Side-chain substitutions in a minibinder against an RGS domain-containing protein

The surface covered by the binder was largely helical, with a stretch of leucine, phenylalanine, methionine and isoleucine side chains bordered by charged residues. It belonged to an RGS domain-containing protein from Clupeocephala, of which the sequence used here may be a single domain. All structures and effects on binding described here were computed, and none was measured.

Target sequence: MTSLITVPPVKHFHMDMDDHKRSQSLGKNFMCRLQYIFFHSSAPESRLSLEDIQQWSQSMGRLLESKYGLATFRTFLKAEYSDENIEFWLTCEDYKKTKSSFRMTSKAKKIYGQFVKEESPKEINIDYQTRENIKRNVKSPTAQCFDEAQRIVYGLMERDSYPRFLRSEMYNTLLDSFTAEAACG

Starting binder sequence: PLSPAEMREQYRQAAQAMDDFMRELREQFSPEEASRIFKRNLRLFIALNAEGLSDDILDLMERFLAAA

The binder had 68 residues in three helices. Its first helix lay along target L26, F30, R33, I37 and F38. The second met the same stretch and extended to target K67, Y68 and E169, while the third touched target F38. A script chose the substitutions, making each variant from the best design so far.

1. N41I/F45Q, in the second helix, left the modelled interface about as good as at the start. Binder N41 had rested on target F30, and isoleucine also reached G27 and M31. Glutamine at position 45 kept the phenylalanine's contacts with target M31 and L34 but lost F38. Nonpolar packing gained at one site may have offset that lost at the other. The pair was not retained.

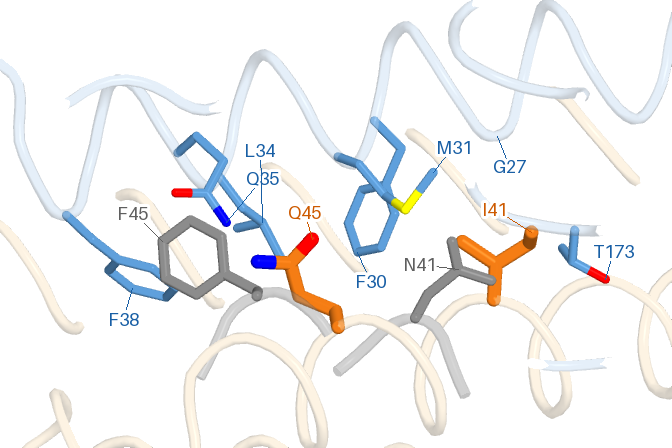
N41I/F45Q near target F30, M31, L34 and F38, with old side chains in gray, new ones in orange and target residues in blue. Dashes in these pictures mark polar contacts in a single prediction; a bond that most other predictions lack is treated as absent in the text.

2. With F29I/A47S, the binder was about as likely to bind as before, by the model. In the loop after the first helix, F29 had covered target D19, R22 and S23, whereas isoleucine met M15 and D19. Serine at position 47 settled against target T75, which alanine had only grazed. The contacts were apparently redistributed without net benefit, and the starting design was kept.

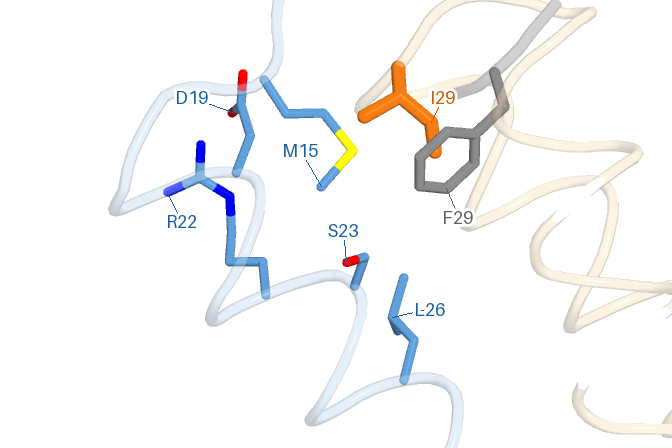
F29I beside target M15, D19, R22 and S23.

3. D20A made no appreciable difference to the modelled interface and was set aside. Alanine removed a salt bridge between the first helix and target R33, and binder A17 also lost touch with that arginine. The bridge seemed to contribute little, as is common for charge pairs that water can reach.

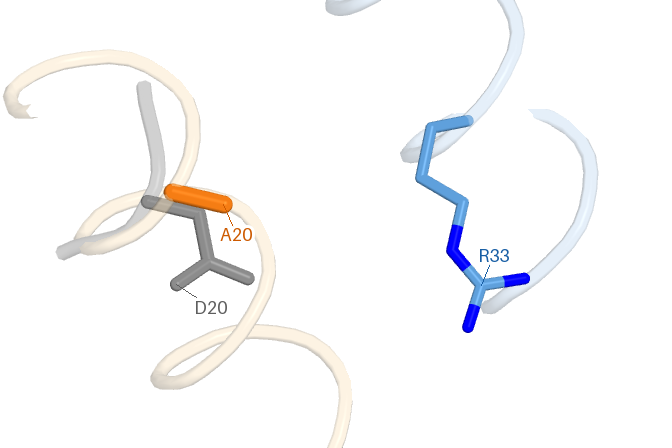
D20A and target R33.

4. Q16S/R36K left the predicted likelihood of binding essentially unchanged. Serine in the first helix formed a hydrogen bond to target R33, which glutamine had scarcely reached. In the second helix, R36 had brushed target M15, and lysine found no lasting partner. The added hydrogen bond brought no evident advantage in this pairing, and neither substitution was carried forward.

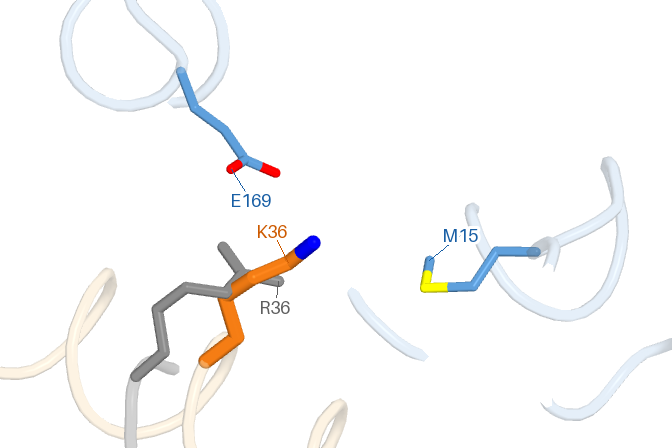
R36K with target M15 and E169.

5. After D20E, the modelled interface neither improved nor deteriorated. Glutamate, longer by a methylene group, preserved the salt bridge to target R33. Together with the alanine variant, this suggested that binder position 20 was fairly indifferent to length and to loss of charge. Aspartate stayed.

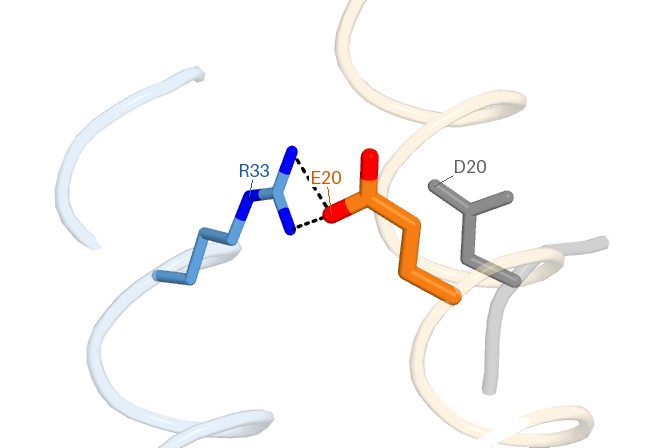
D20E next to target R33.

6. L25Y/L44Y caused the modelled interface to deteriorate sharply. The binder's leucines had packed against target L26 and M31, respectively. The tyrosines kept those partners, and Y25 added a hydrogen bond to the L26 backbone, but the whole binder shifted. Its M18 left target F30, and its F21 moved from target L26 and G27 to N29 and R33. One or both rings may have been too bulky for the original fit, and the variant was discarded.

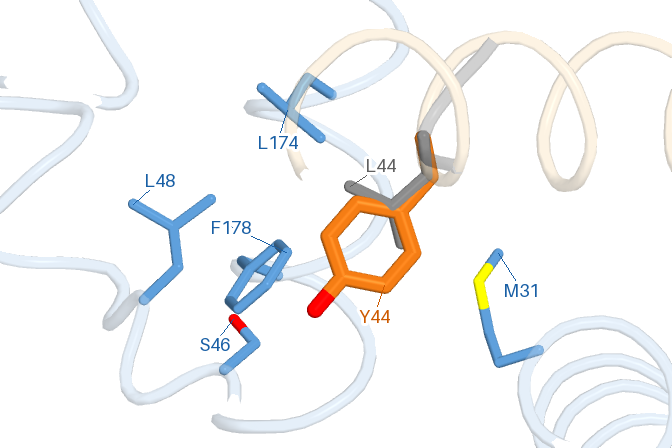
L44Y near target M31, L48 and L174, with the old binder superimposed on the new pose.

7. A17M produced a binder no more or less likely to bind, by the model. Alanine in the first helix had touched only target R33, while methionine also reached F30, L34 and I37. Meanwhile, binder D20 lost its salt bridge to R33, and binder L42 its contact with F30. These losses, or the cost of ordering a flexible side chain, may have cancelled the wider packing. Methionine was not adopted.

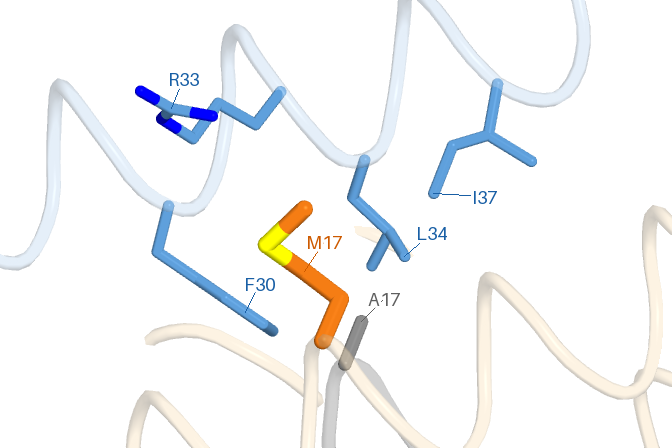
A17M among target F30, R33, L34 and I37.

8. With R40K, the modelled interface improved. Arginine in the second helix had formed a hydrogen bond to target S23 and a salt bridge to E169. Lysine kept the bridge and the packing against E169 but gave up the hydrogen bond, so the contacts did not explain the gain. This variant became the best design so far.

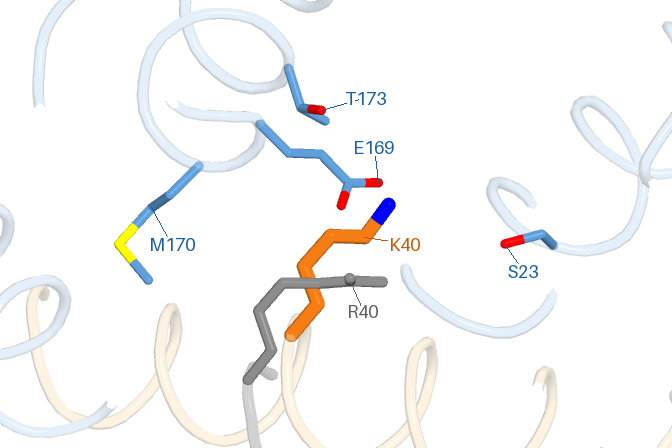
R40K with target S23, E169, M170 and T173.

9. F21D/M61A made the binder far less likely to bind, by the model, and it could no longer be placed reliably on the target. Binder F21 in the first helix had covered target L26, G27 and F30, and M61 in the third had rested on target F38. Putting a charge against a nonpolar patch while shortening another hydrophobic side chain probably undermined the packing, although the two effects could not be separated. Both substitutions were dropped.

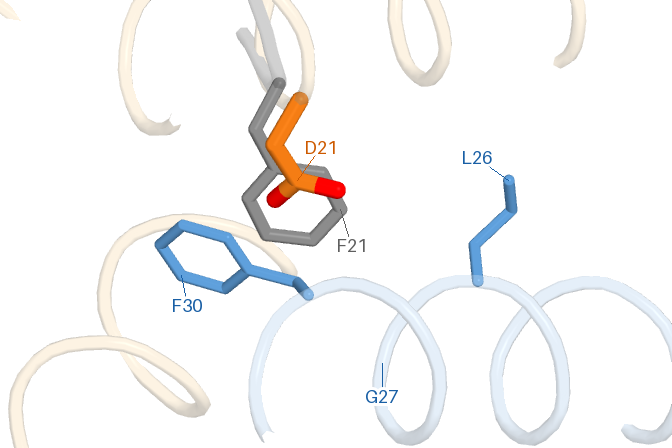
F21D with target L26, G27 and F30.

10. M7Q/K40I improved the modelled interface greatly. Neither residue at binder position 7 made a persistent contact with the target. At position 40, isoleucine surrendered the salt bridge but packed against target E169, M170 and T173. Nearby, binder R43 gained target M170, and binder L44 exchanged target M31 for T173. A branched nonpolar side chain plausibly suited the methionine and threonine of this helix better than a charged one, though M7Q was never tested alone and may have contributed. Both were carried forward.

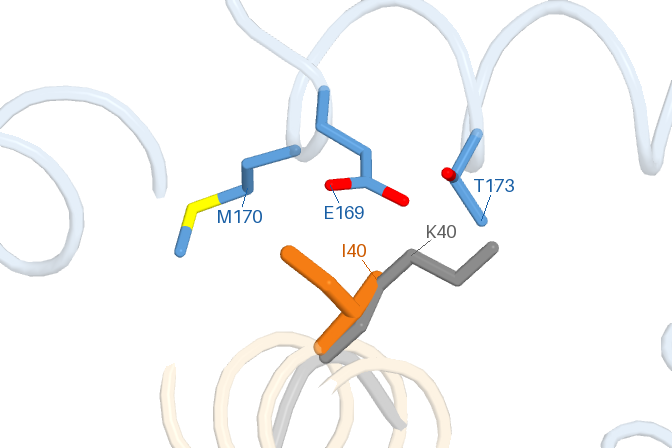
K40I against target E169, M170 and T173.

11. A17V/G52L made binding more likely, by the model. Valine extended the reach of binder position 17 from target R33 to F30, L34 and I37. At the end of the second helix, leucine lay against target F39 and R47, where glycine had only skimmed F39. Added nonpolar packing apparently outweighed the loss of polar links from binder D20 to target R33 and from binder N49 to target Q35. Methionine at position 17 had reached the same residues without benefit, so the gain could have come from valine's compact shape, from L52, or from both. The pair joined the best design so far.

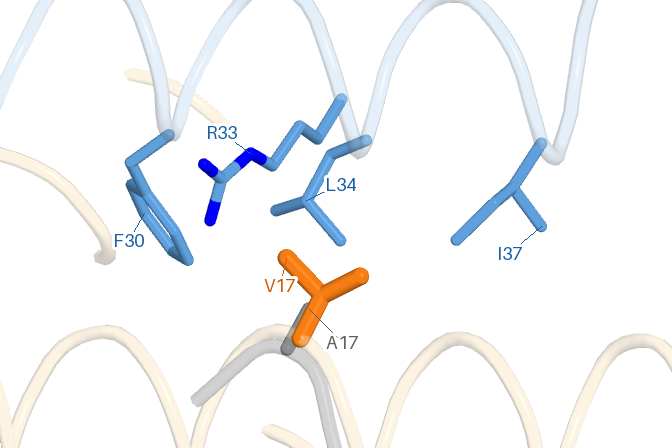
A17V among target F30, R33, L34 and I37.

12. The modelled interface held steady with F21Y/L53M. Tyrosine covered target L26, G27 and F30 as phenylalanine had, suggesting that either aromatic ring suited this patch. In the loop after the second helix, methionine lay on target F39 instead of the leucine's partner, F38, and so preserved a hydrophobic contact. Neither substitution was kept.

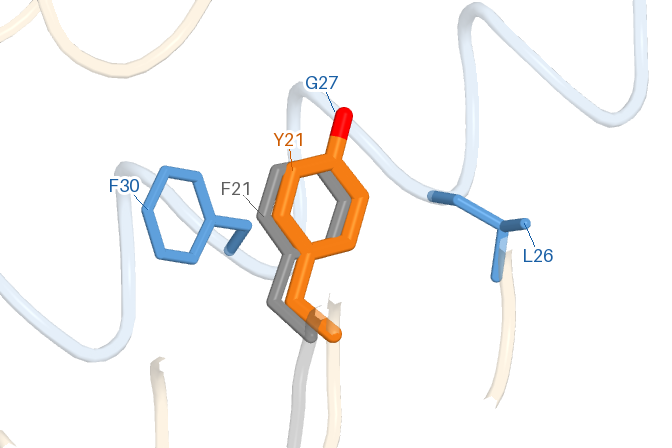
F21Y beside target L26, G27 and F30.

13. With Q28D/L53K, the modelled interface deteriorated. Near the end of the first helix, aspartate replaced the glutamine's hydrogen bond to target R22 with a salt bridge. Lysine at position 53 lost the leucine's contact with target F38 and, unlike methionine, found no replacement. Binder L48 and N49 also lost their hydrogen bonds to target R47. Loosening around this loop seemed the likelier cause, although a cost from Q28D could not be excluded. The variant was rejected.

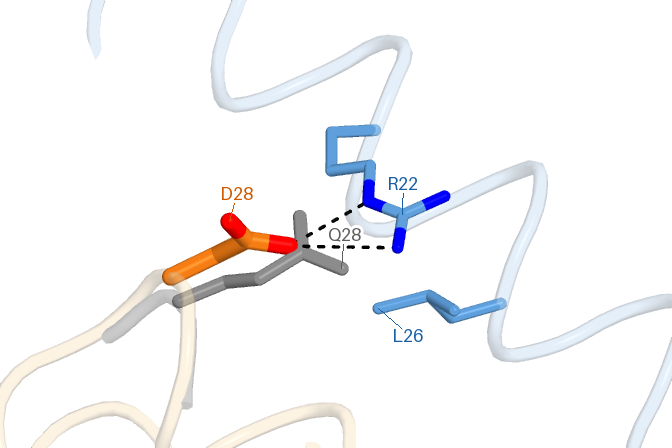
Q28D near target R22 and L26.

14. Q13Y had little effect on the predicted likelihood of binding and was not retained. Both glutamine and tyrosine rested on target I37, so the larger ring found no new partner from this site in the first helix. An added contact between binder E32 and target F13 brought no evident benefit.

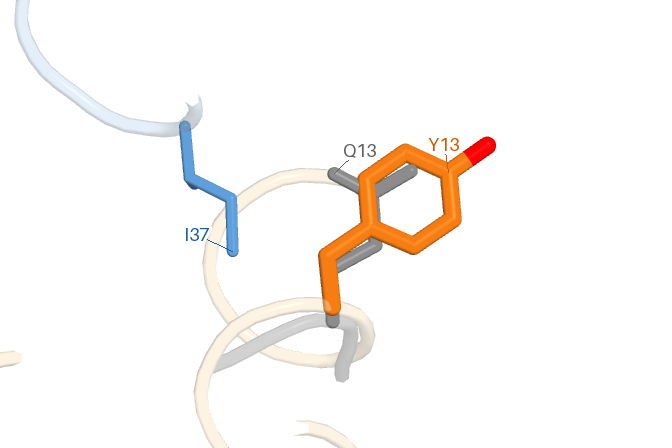
Q13Y and target I37.

15. Q28N/E33Q gave a modelled interface on a par with the best design so far. The shorter asparagine lay against target R22 and L26 without the glutamine's hydrogen bond to R22. In the second helix, Q33 packed against target M15, where glutamate had made only glancing contact with H14 and M15. The hydrogen bond therefore appeared replaceable, but the pair was not adopted.

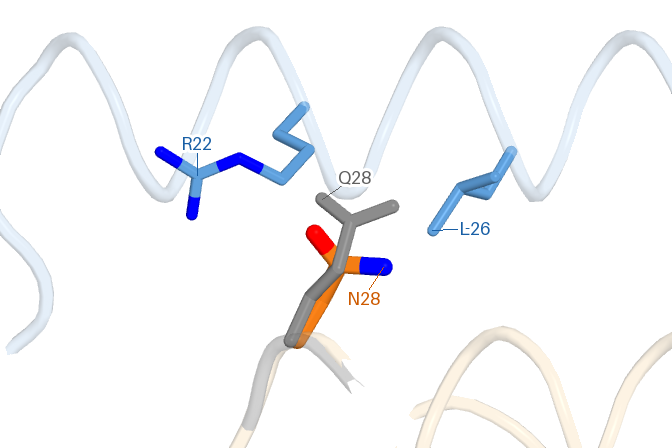
Q28N near target R22 and L26.

The best design overall was variant 11, which differed from the start by M7Q/A17V/R40I/G52L. By the model, it was far more likely to bind than the starting design, and its interface was predicted with confidence.

Final binder sequence: PLSPAEQREQYRQAAQVMDDFMRELREQFSPEEASRIFKINLRLFIALNAELLSDDILDLMERFLAAA

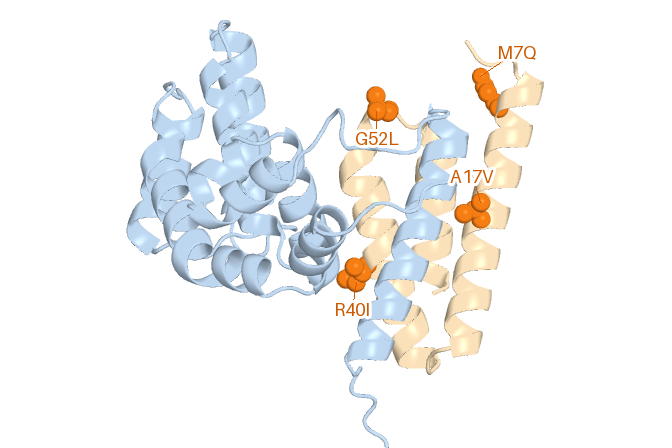
The final complex, with the target in pale blue, the binder in pale orange and the side chains that differ from the start as orange spheres.

The predictions favored a hydrophobic core over the target stretch from L26 to F39. In the binder, this meant an aromatic ring at position 21 against target L26, G27 and F30, and nonpolar residues at positions 14, 53, 57 and 61 around target F38. Binder F45 also lay in this core, although glutamine was tolerated there alongside N41I. The preferred design extended the packing with isoleucine at position 40 against target E169, M170 and T173, valine at 17 against target F30, L34 and I37, and leucine at 52 against target F39 and R47. Each of these arrived in a paired substitution, so their individual shares remained uncertain.

Polar binder positions such as 13, 16 and 20 were permissive, and an extra hydrogen bond or salt bridge was no guarantee of better predicted binding. The changes to avoid, again judged from pairs, were tyrosines together at 25 and 44, a charge at 21 combined with a shortened side chain at 61, and lysine at 53 combined with aspartate at 28.